Designing a minibinder against a CENP-V/GFA domain-containing protein

The target is a CENP-V/GFA domain-containing protein, or possibly one domain of it. The site considered here spans several strands and loops, where aromatic side chains lie among charged and polar ones.

Target sequence: MSQTFHGSCLCGALHYRLSSPPRALSHCHCGQCRKAHGAAFASYGSVPVADLHIDHGADLLAAFRSSPAVLRRFCSRCGSPLFWSRSEGEFADWVSVALGSLDTPFPAAKQKHVQVASMACWCRIADDWPRFD

Starting minibinder, 73 residues: GNEEDLYNLISIYGDEFDFLDEFYEILKKNKGKMSAKEISKEFYRLARKSKNYKKFKLSKLKRVLRIILKAVS

A model of the two together, with the target as the first chain:
């Protein structure tokens, strides 16, 4: 049986599930990600778009286009950031899920830090995962 | 960058193709000193060595190598 992963927003009104595990785990230190999440970096895992299903609260899912090709989706009731996606390119049929919104534990997997040249001055990376500018 | 793209590809396909972790370490150790022919040879050598080789879809294995070769070029 394939494993299903469940996630939700802070207020609980929006629920989603993934029919495959998140992949290409990434901690993004860019300024947009820091602002969008109110955090030192944003943690994402990616799945094919076909593997993401909104079970409840789809009408609460709001979007902000932070650049011409980039869409950031969040719960309009509580503000929880949930998804990041591109409208074009090789990965246009993939969606990145904000890992902090996942409720189902999943095994530790390979991770990376990206955009580390934009890292917050009050943040230090303590792990040995690869770093990319 | 090419290094980030390669790491992403290994991370995406590594669960299906269990030899990719060792392959990545060989590529990283050689830091772009391998020709496309040498990279392909090593890729298939490690794939054939895997206990799961019988389970690999050969057309998908070839596709993954093509993507890897593009990423390191």
């Amino acid at each position: 049986m394939s494993q299903t992963f469940h996630g939700s927003c802070l207020c609980g009104a929006l629920h989603y599930r993934l029919s495959s595990p998140p992949r290409a785990l990434s901690h993004c230190h860019c300024g947009q990600c820091r602002k969008a999440h109110g955090a030192a970096f944003a943690s994402y895992g990616s799945v094919p778009v076909a593997d993401l299903h909104i079970d409840h609260g789809a009408d609460l899912l709001a979007a902000f286009r932070s650049s011409p090709a980039v869409l950031r989706r969040f719960c309009s009731r509580c503000g929880s950031p949930l998804f990041w996606s591109r409208s074009e390119g090789e990965f246009a049929d993939w969606v990145s899920v904000a890992l902090g919104s996942l409720d189902t534990p999943f095994p530790a997997a390979k991770q990376k830090h990206v955009q580390v040249a934009s890292m917050a001055c009050w943040c230090r990376i303590a792990d040995d995962w690869p770093r990319f500018d | 960058g090419n290094e980030e793209d390669l790491y992403n590809l290994i991370s995406i396909y590594g669960d299906e193709f269990d030899f990719l972790d060792e392959f990545y370490e060989i590529l990283k150790k050689n830091k772009g000193k391998m020709s496309a022919k040498e990279i392909s040879k090593e890729f298939y050598r490690l794939a054939r060595k895997s206990k799961n080789y019988k389970k690999f879809k050969l057309s998908k294995l070839k596709r993954v190598l093509r993507i890897i070769l593009k990423a390191v070029s």

All structures and changes in binding described here are predicted by computation, and none has been measured.

1. The starting design has no reliably modelled position on the target, so Ser11 in its first helix has no defined partners. What does Ser11Ala do? The mutant is predicted to bind more tightly and becomes the current lead. It settles with Ala11 against the target's Ala24 and Lys110. A methyl group probably suits Ala24 and the hydrocarbon stem of the lysine better than a hydroxyl, which must shed water to be buried.

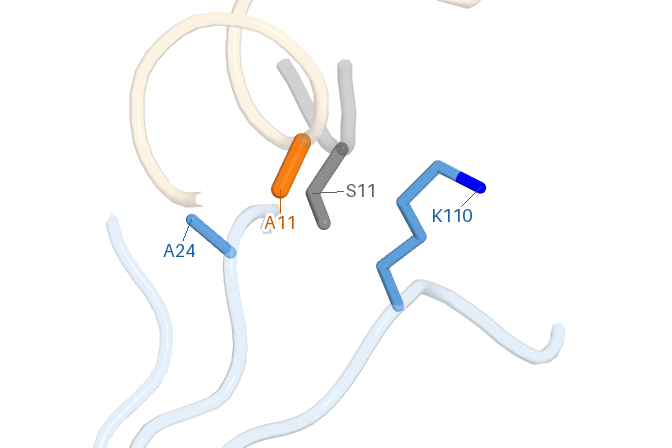
Ser11Ala is shown with the old side chain in gray, the new one in orange, and target residues Ala24 and Lys110 in blue. Throughout, dashed lines are the polar contacts of just the one model drawn; only those that persist from model to model count as bonds in the text.

2. With binder Ala11 resting against target Ala24 and Lys110, how does Ala11Thr fare? The modelled interaction gets far weaker, and alanine stays. The binder no longer has a dependable placement. Threonine brings back a hydroxyl and adds a branch beside the backbone, so both polarity and bulk may count against it.

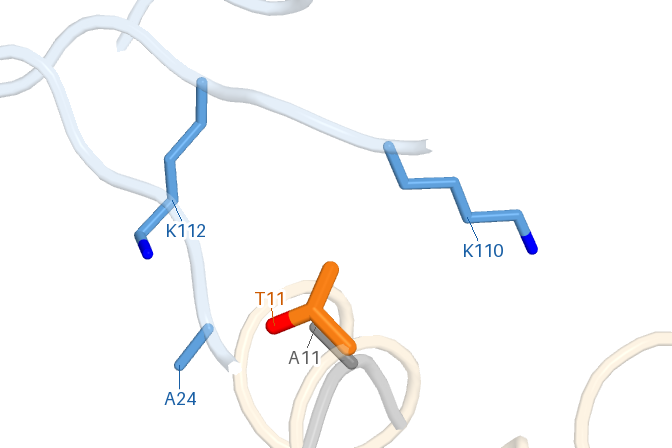
Ala11Thr is shown with target Ala24, Lys110 and Lys112.

3. Leu9, also in the binder's first helix, makes no lasting contact with the target. What follows from Leu9Val? This mutation is predicted to strengthen binding and is carried forward. Val9 meets target Phe91, while binder Asp15 gains a salt bridge to target Arg23. The shorter side chain may let the helix sit more comfortably beside the aromatic ring.

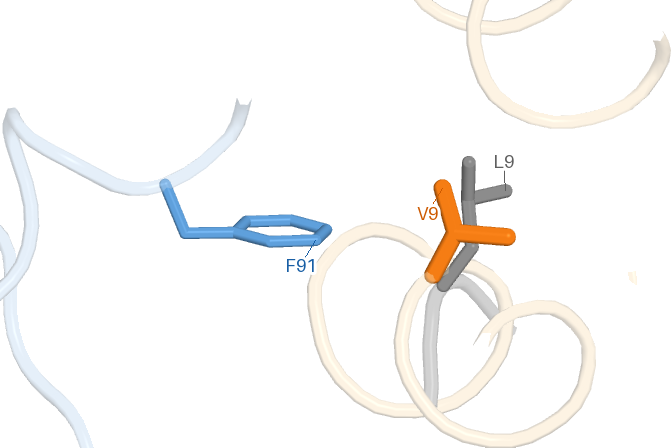
Leu9Val appears beside target Phe91.

4. Binder Asn8, in the first helix, hydrogen-bonds to target Lys112. What happens with Asn8Lys? Binding is predicted to be much weaker, so asparagine remains. Lys8 touches target Phe91 and hydrogen-bonds to target Ser96, and the binder shifts. Its Asp5 reaches target Phe91, its Tyr7 trades target Lys110 for Ala24, and its Glu4 leaves target Val114 and Phe132. Replacing a partner of Lys112 with a like charge plausibly drives the move.

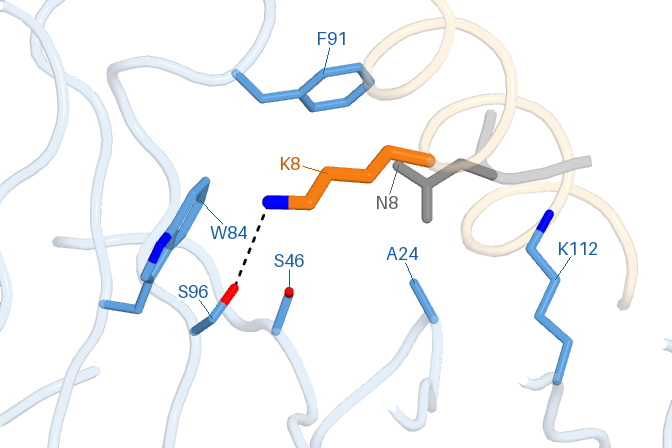
Asn8Lys is drawn among target residues including Phe91, Ser96 and Lys112.

5. Tyr7, in the binder's first helix, lies against target Lys110, Gln111, Lys112, Pro130 and Phe132 and hydrogen-bonds to the Gln111 backbone. What is the effect of Tyr7Phe? The design is predicted to bind more weakly and is set aside. The ring keeps its neighbours, but the hydrogen bond disappears, as does the salt bridge from binder Asp15 to target Arg23. The tyrosine hydroxyl therefore seems to help anchor the helix.

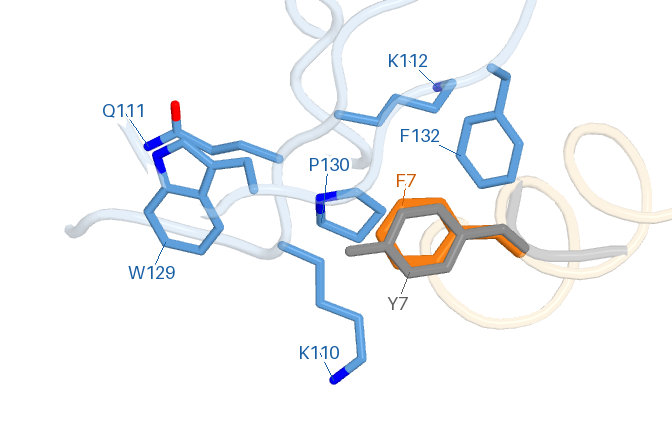
Tyr7Phe is shown with target Lys110, Gln111, Lys112, Trp129, Pro130 and Phe132.

6. Further along that helix, Ile12 touches target Ala24, Phe91 and Trp94. How does Ile12Trp compare with the current lead? By the model, it is far less likely to bind, and it is dropped. Trp12 keeps those partners and reaches target Ser46, and binder Glu4 gains a salt bridge to target Lys112, but binder Val9 loses target Phe91. Despite the added contacts, the large ring probably wedges the surfaces out of their close fit.

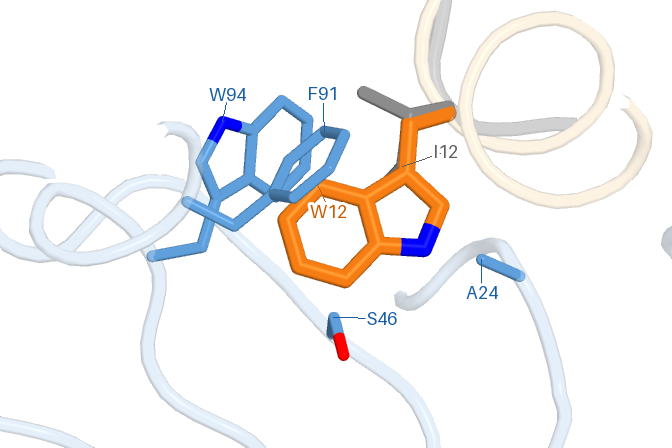
Ile12Trp appears with target Ala24, Ser46, Phe91 and Trp94.

7. Binder Tyr7 spans the target surface from Lys110 to Phe132 and bonds to the Gln111 backbone. What does Tyr7Glu bring? It is predicted to weaken binding greatly, and tyrosine is retained. Glu7 touches only target Phe132. The binder moves, bringing its Asn8 against target Phe91 while its Ala11 and Asp15 lose target Lys110 and Arg23, respectively. A short, charged side chain apparently cannot replace the broad ring.

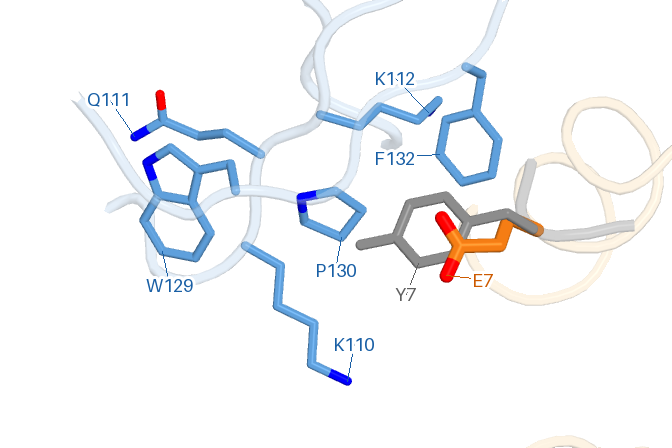
Tyr7Glu is drawn with target residues including Lys110, Gln111, Lys112 and Phe132.

8. Binder Ile12 occupies the nonpolar patch formed by target Ala24, Phe91 and Trp94. What comes of Ile12Leu? The modelled interaction gets stronger, and the mutation joins Ser11Ala and Leu9Val in the current lead. Leu12 has the same partners, and binder Asp5 now touches target Phe91. Leucine has the same volume as isoleucine but branches further from the backbone, which may suit both the patch and the helix.

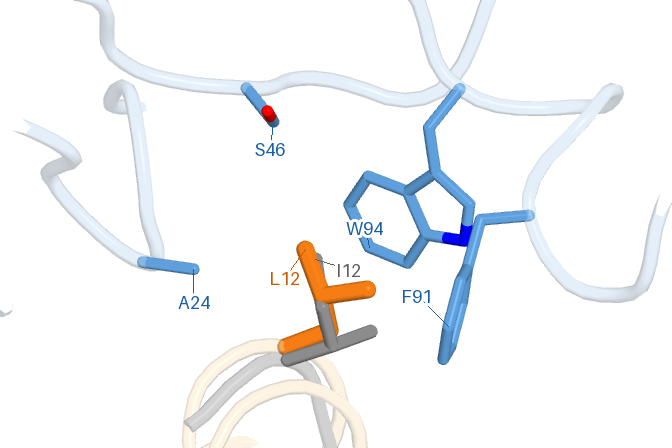
Ile12Leu is shown with target Ala24, Ser46, Phe91 and Trp94.

9. Now that binder Leu12 contacts target Ala24, Phe91 and Trp94, what does Leu12Phe do? The mutant is predicted to bind far more weakly, so leucine stays. Phe12 adds target Ser46, binder Glu4 exchanges close packing for a salt bridge with target Lys112, and binder Asp5 and Val9 both lose target Phe91. The resemblance to tryptophan suggests that aromatic rings are too bulky here.

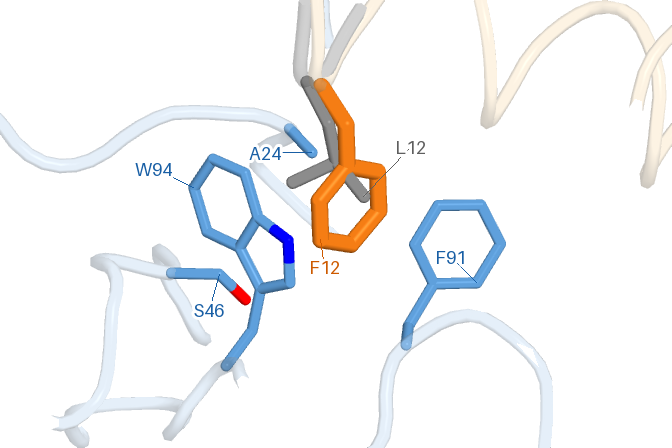
Leu12Phe appears with target Ala24, Ser46, Phe91 and Trp94.

10. In the current lead, Tyr7 touches target Lys110, Lys112, Pro130 and Phe132 and bonds to the Gln111 backbone. How does Tyr7Glu behave with Leu12 in the binder? Predicted binding weakens, though the drop is smaller than in trial 7, and the mutation is rejected. Glu7 contacts target Phe132 and Lys112, forming a salt bridge with the latter, but binder Glu4 and Ala11 lose their packing against target Lys112 and Lys110, respectively. The charge pair seems to repay only part of what the tyrosine provides.

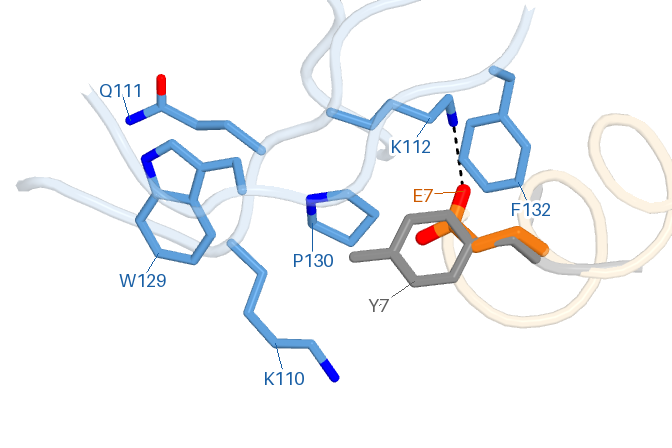
Tyr7Glu is shown among target residues including Lys110, Lys112, Pro130 and Phe132.

11. Arg63, in the binder's fourth helix, hydrogen-bonds to the backbone of target Glu90 and forms a salt bridge with target Asp93. What follows from Arg63Asn? Predicted binding is about the same, and the current lead stands. Asn63 has no persistent partner, while binder Tyr7 gains packing against target Gln111. The arginine's polar contacts may be worth little more than the interactions with water that they replace.

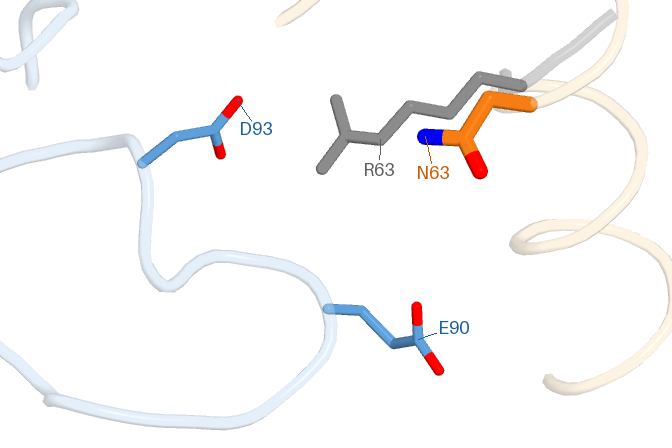
Arg63Asn is drawn with target Glu90 and Asp93.

12. Near the start of the binder's first helix, Glu4 lies against target Lys112, Val114 and Phe132. How does Glu4Phe fare? The design is much less likely to bind, by the model, and is discarded. Phe4 keeps target Lys112 and Val114 but loses Phe132. Binder Tyr7 and Ala11 both leave target Lys110, and Tyr7 loses its bond to target Gln111. The rigid ring probably disturbs the seating of the helix, and losing a negative charge near Lys112 may add to the cost.

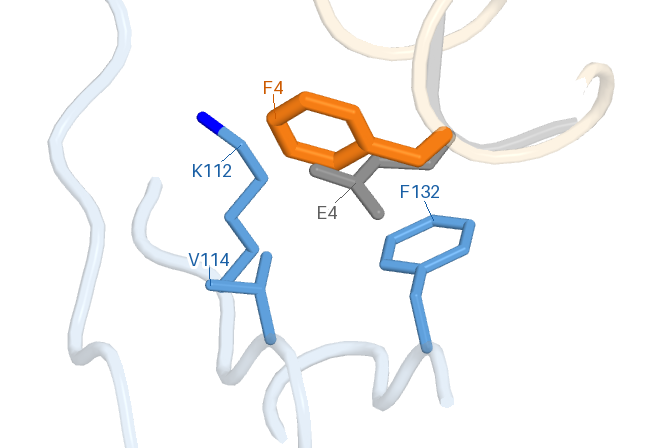
Glu4Phe appears with target Lys112, Val114 and Phe132.

13. The ring of binder Tyr7 sits among target Lys110, Lys112, Pro130 and Phe132. What is the effect of Tyr7Lys? The modelled interaction gets much weaker, and tyrosine stays. Lys7 only grazes target Phe132, and binder Glu4 loses target Lys112, Val114 and Phe132. Repulsion from the target's lysines likely compounds the loss of the ring and its hydrogen bond.

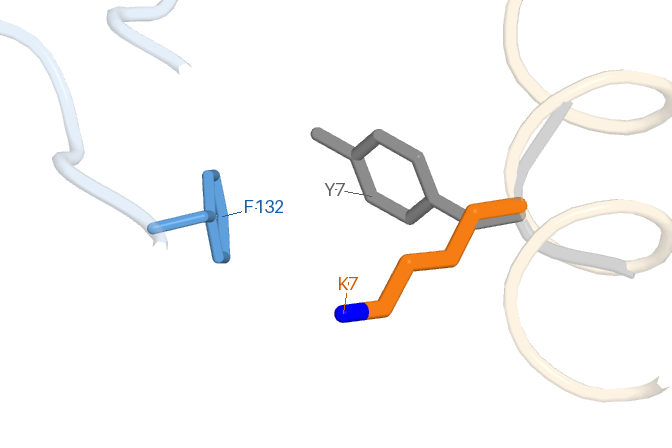
Tyr7Lys is shown with target Phe132, the earlier binder superimposed on the new pose.

14. Binder Ala11 still adjoins target Ala24 and Lys110. What happens with Ala11Tyr? The mutation is predicted to weaken binding sharply and is not kept. Tyr11 retains both partners and hydrogen-bonds to Lys110, yet binder Tyr7 loses that lysine and binder Glu4 loses target Lys112. The new bond seems to come at the price of crowding out neighbouring contacts.

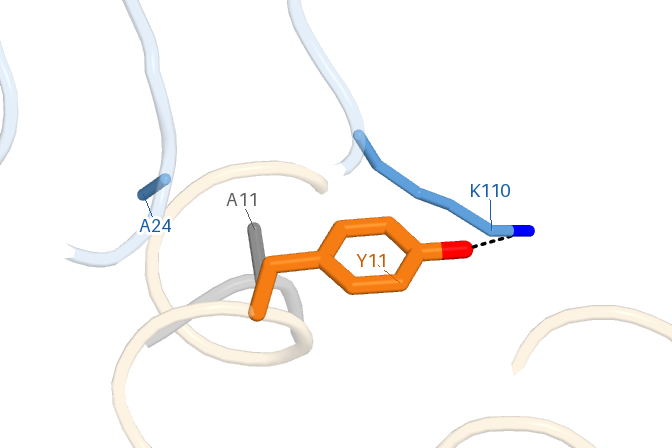
Ala11Tyr is drawn with target Ala24 and Lys110.

15. At the same spot beside target Ala24 and Lys110, what does Ala11Val do? This binder is predicted to bind more weakly, leaving alanine in place. Val11 touches both residues, but binder Glu4 and Tyr7 again lose target Lys112 and Lys110, respectively. Taken with serine, threonine and tyrosine, the result suggests that position 11 needs to be both very small and nonpolar.

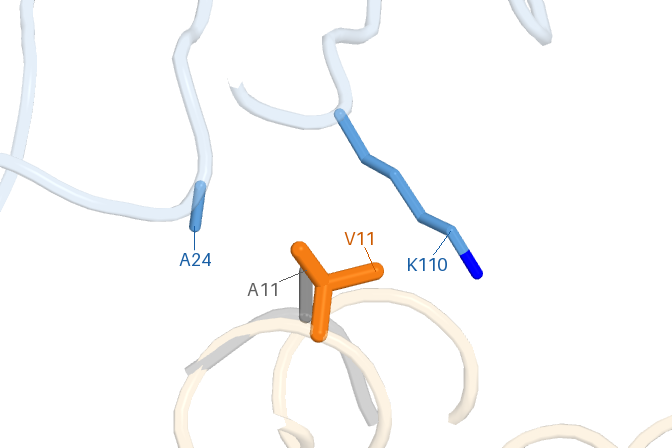
Ala11Val appears with target Ala24 and Lys110.

16. Binder Val9 leans on target Phe91. What comes of Val9Phe? The modelled interaction gets weaker, so valine remains. Phe9 meets target Glu90 instead. Binder Asn8 gains packing against target Lys112, but binder Asp5 and Ile67 lose Phe91, and binder Arg63 loses its bond to Glu90. Like the original leucine, phenylalanine may be too large to tuck in beside Phe91.

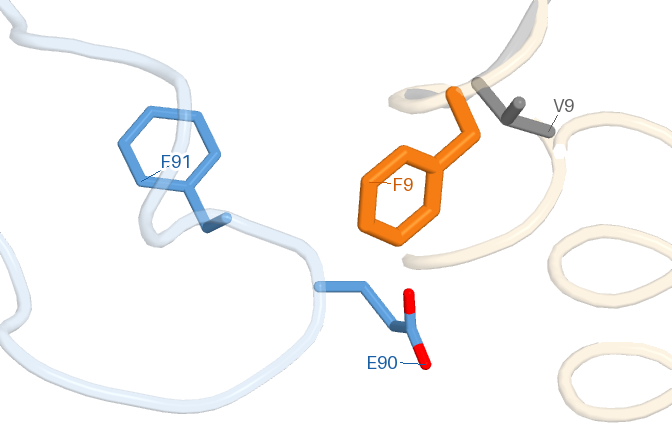
Val9Phe is shown with target Glu90 and Phe91.

17. Starting again from binder Val9 against target Phe91, how does Val9Ala compare? Predicted binding is essentially unchanged, and the current lead keeps valine. Ala9 still reaches Phe91, which suggests that a small nonpolar side chain is enough here.

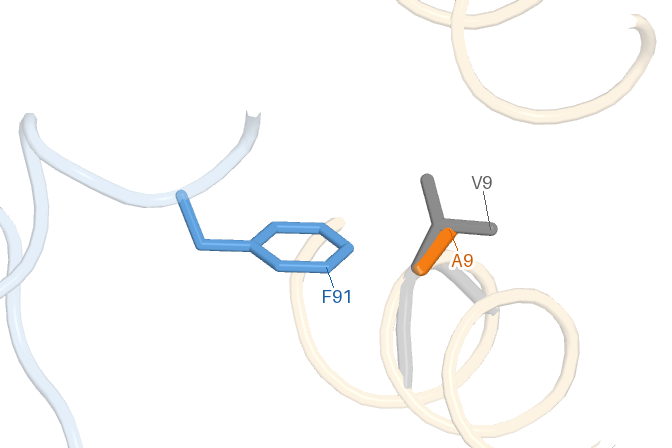
Val9Ala is drawn beside target Phe91.

18. Binder Arg63 links to target Glu90 and Asp93. What does Arg63His bring? The design is about as likely to bind as before, by the model, and is not adopted. His63 holds neither partner steadily, again implying that these links add little.

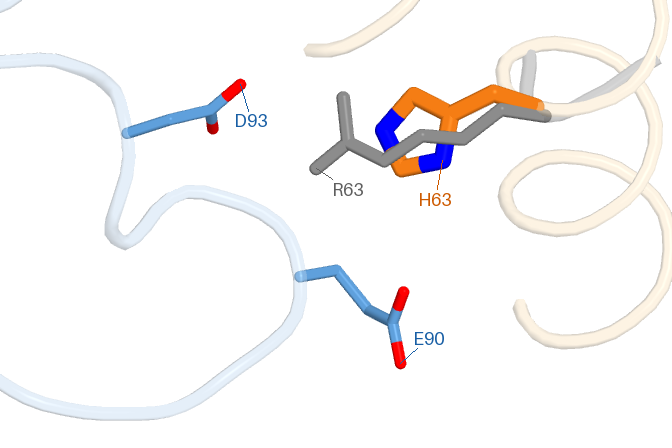
Arg63His appears with target Glu90 and Asp93.

19. Given those same polar links from binder Arg63 to target Glu90 and Asp93, what is the effect of Arg63Leu? The modelled interaction stays roughly level, and arginine is retained. Leu63 makes no stable target contact. With polar and nonpolar replacements behaving alike, this position appears to be peripheral to binding.

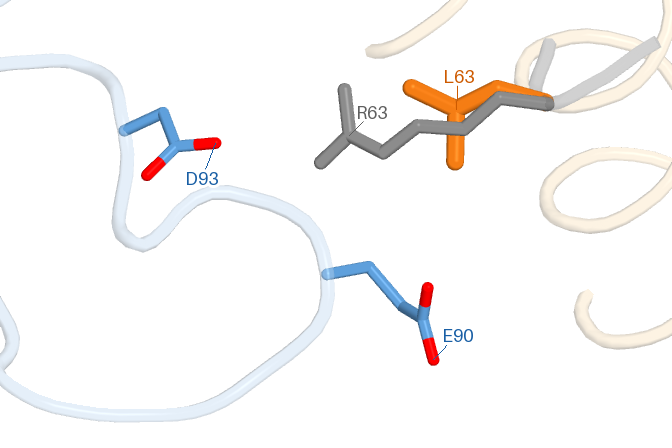
Arg63Leu is shown with target Glu90 and Asp93.

The best design overall comes from trial 8 and carries Leu9Val, Ser11Ala and Ile12Leu. It is predicted to bind far more tightly than the starting design, and its interface is modelled with confidence.

Final sequence: GNEEDLYNVIALYGDEFDFLDEFYEILKKNKGKMSAKEISKEFYRLARKSKNYKKFKLSKLKRVLRIILKAVS

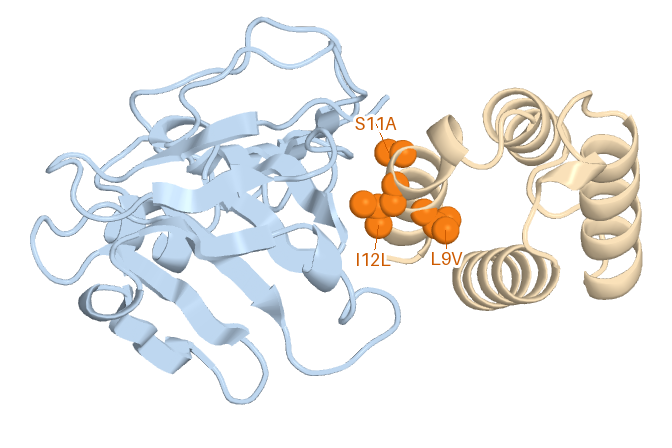
The whole final complex is shown with the target in pale blue, the binder in pale orange, and side chains that differ from the start as orange spheres.

Against this target, the predictions favor a closely seated first helix that carries most of the interface. They favor tyrosine at binder position 7, with its ring among target Lys110, Lys112, Pro130 and Phe132 and its hydroxyl at the Gln111 backbone. Of the residues tried, alanine does best at position 11, facing target Ala24 and Lys110, and leucine at position 12, facing target Ala24, Phe91 and Trp94. Valine or alanine suits position 9 beside target Phe91. Binder Glu4 and Asn8 are worth keeping near target Lys112, though each is compared with only one alternative.

Around this core, the model pairs binder Tyr13 with target Trp94, binder Asp21 with target Lys110, binder Asp5 and Ile67 with target Phe91, and binder Ile67 and Lys70 with target Glu90, but no trial isolates their contributions. Binder position 63 tolerates every replacement tried. The predictions disfavor aromatic bulk at binder positions 4, 9, 11 and 12, a hydroxyl or branch at 11, either charge at 7, and lysine at 8. An added contact tends to bring no predicted gain when it costs neighbouring residues their fit.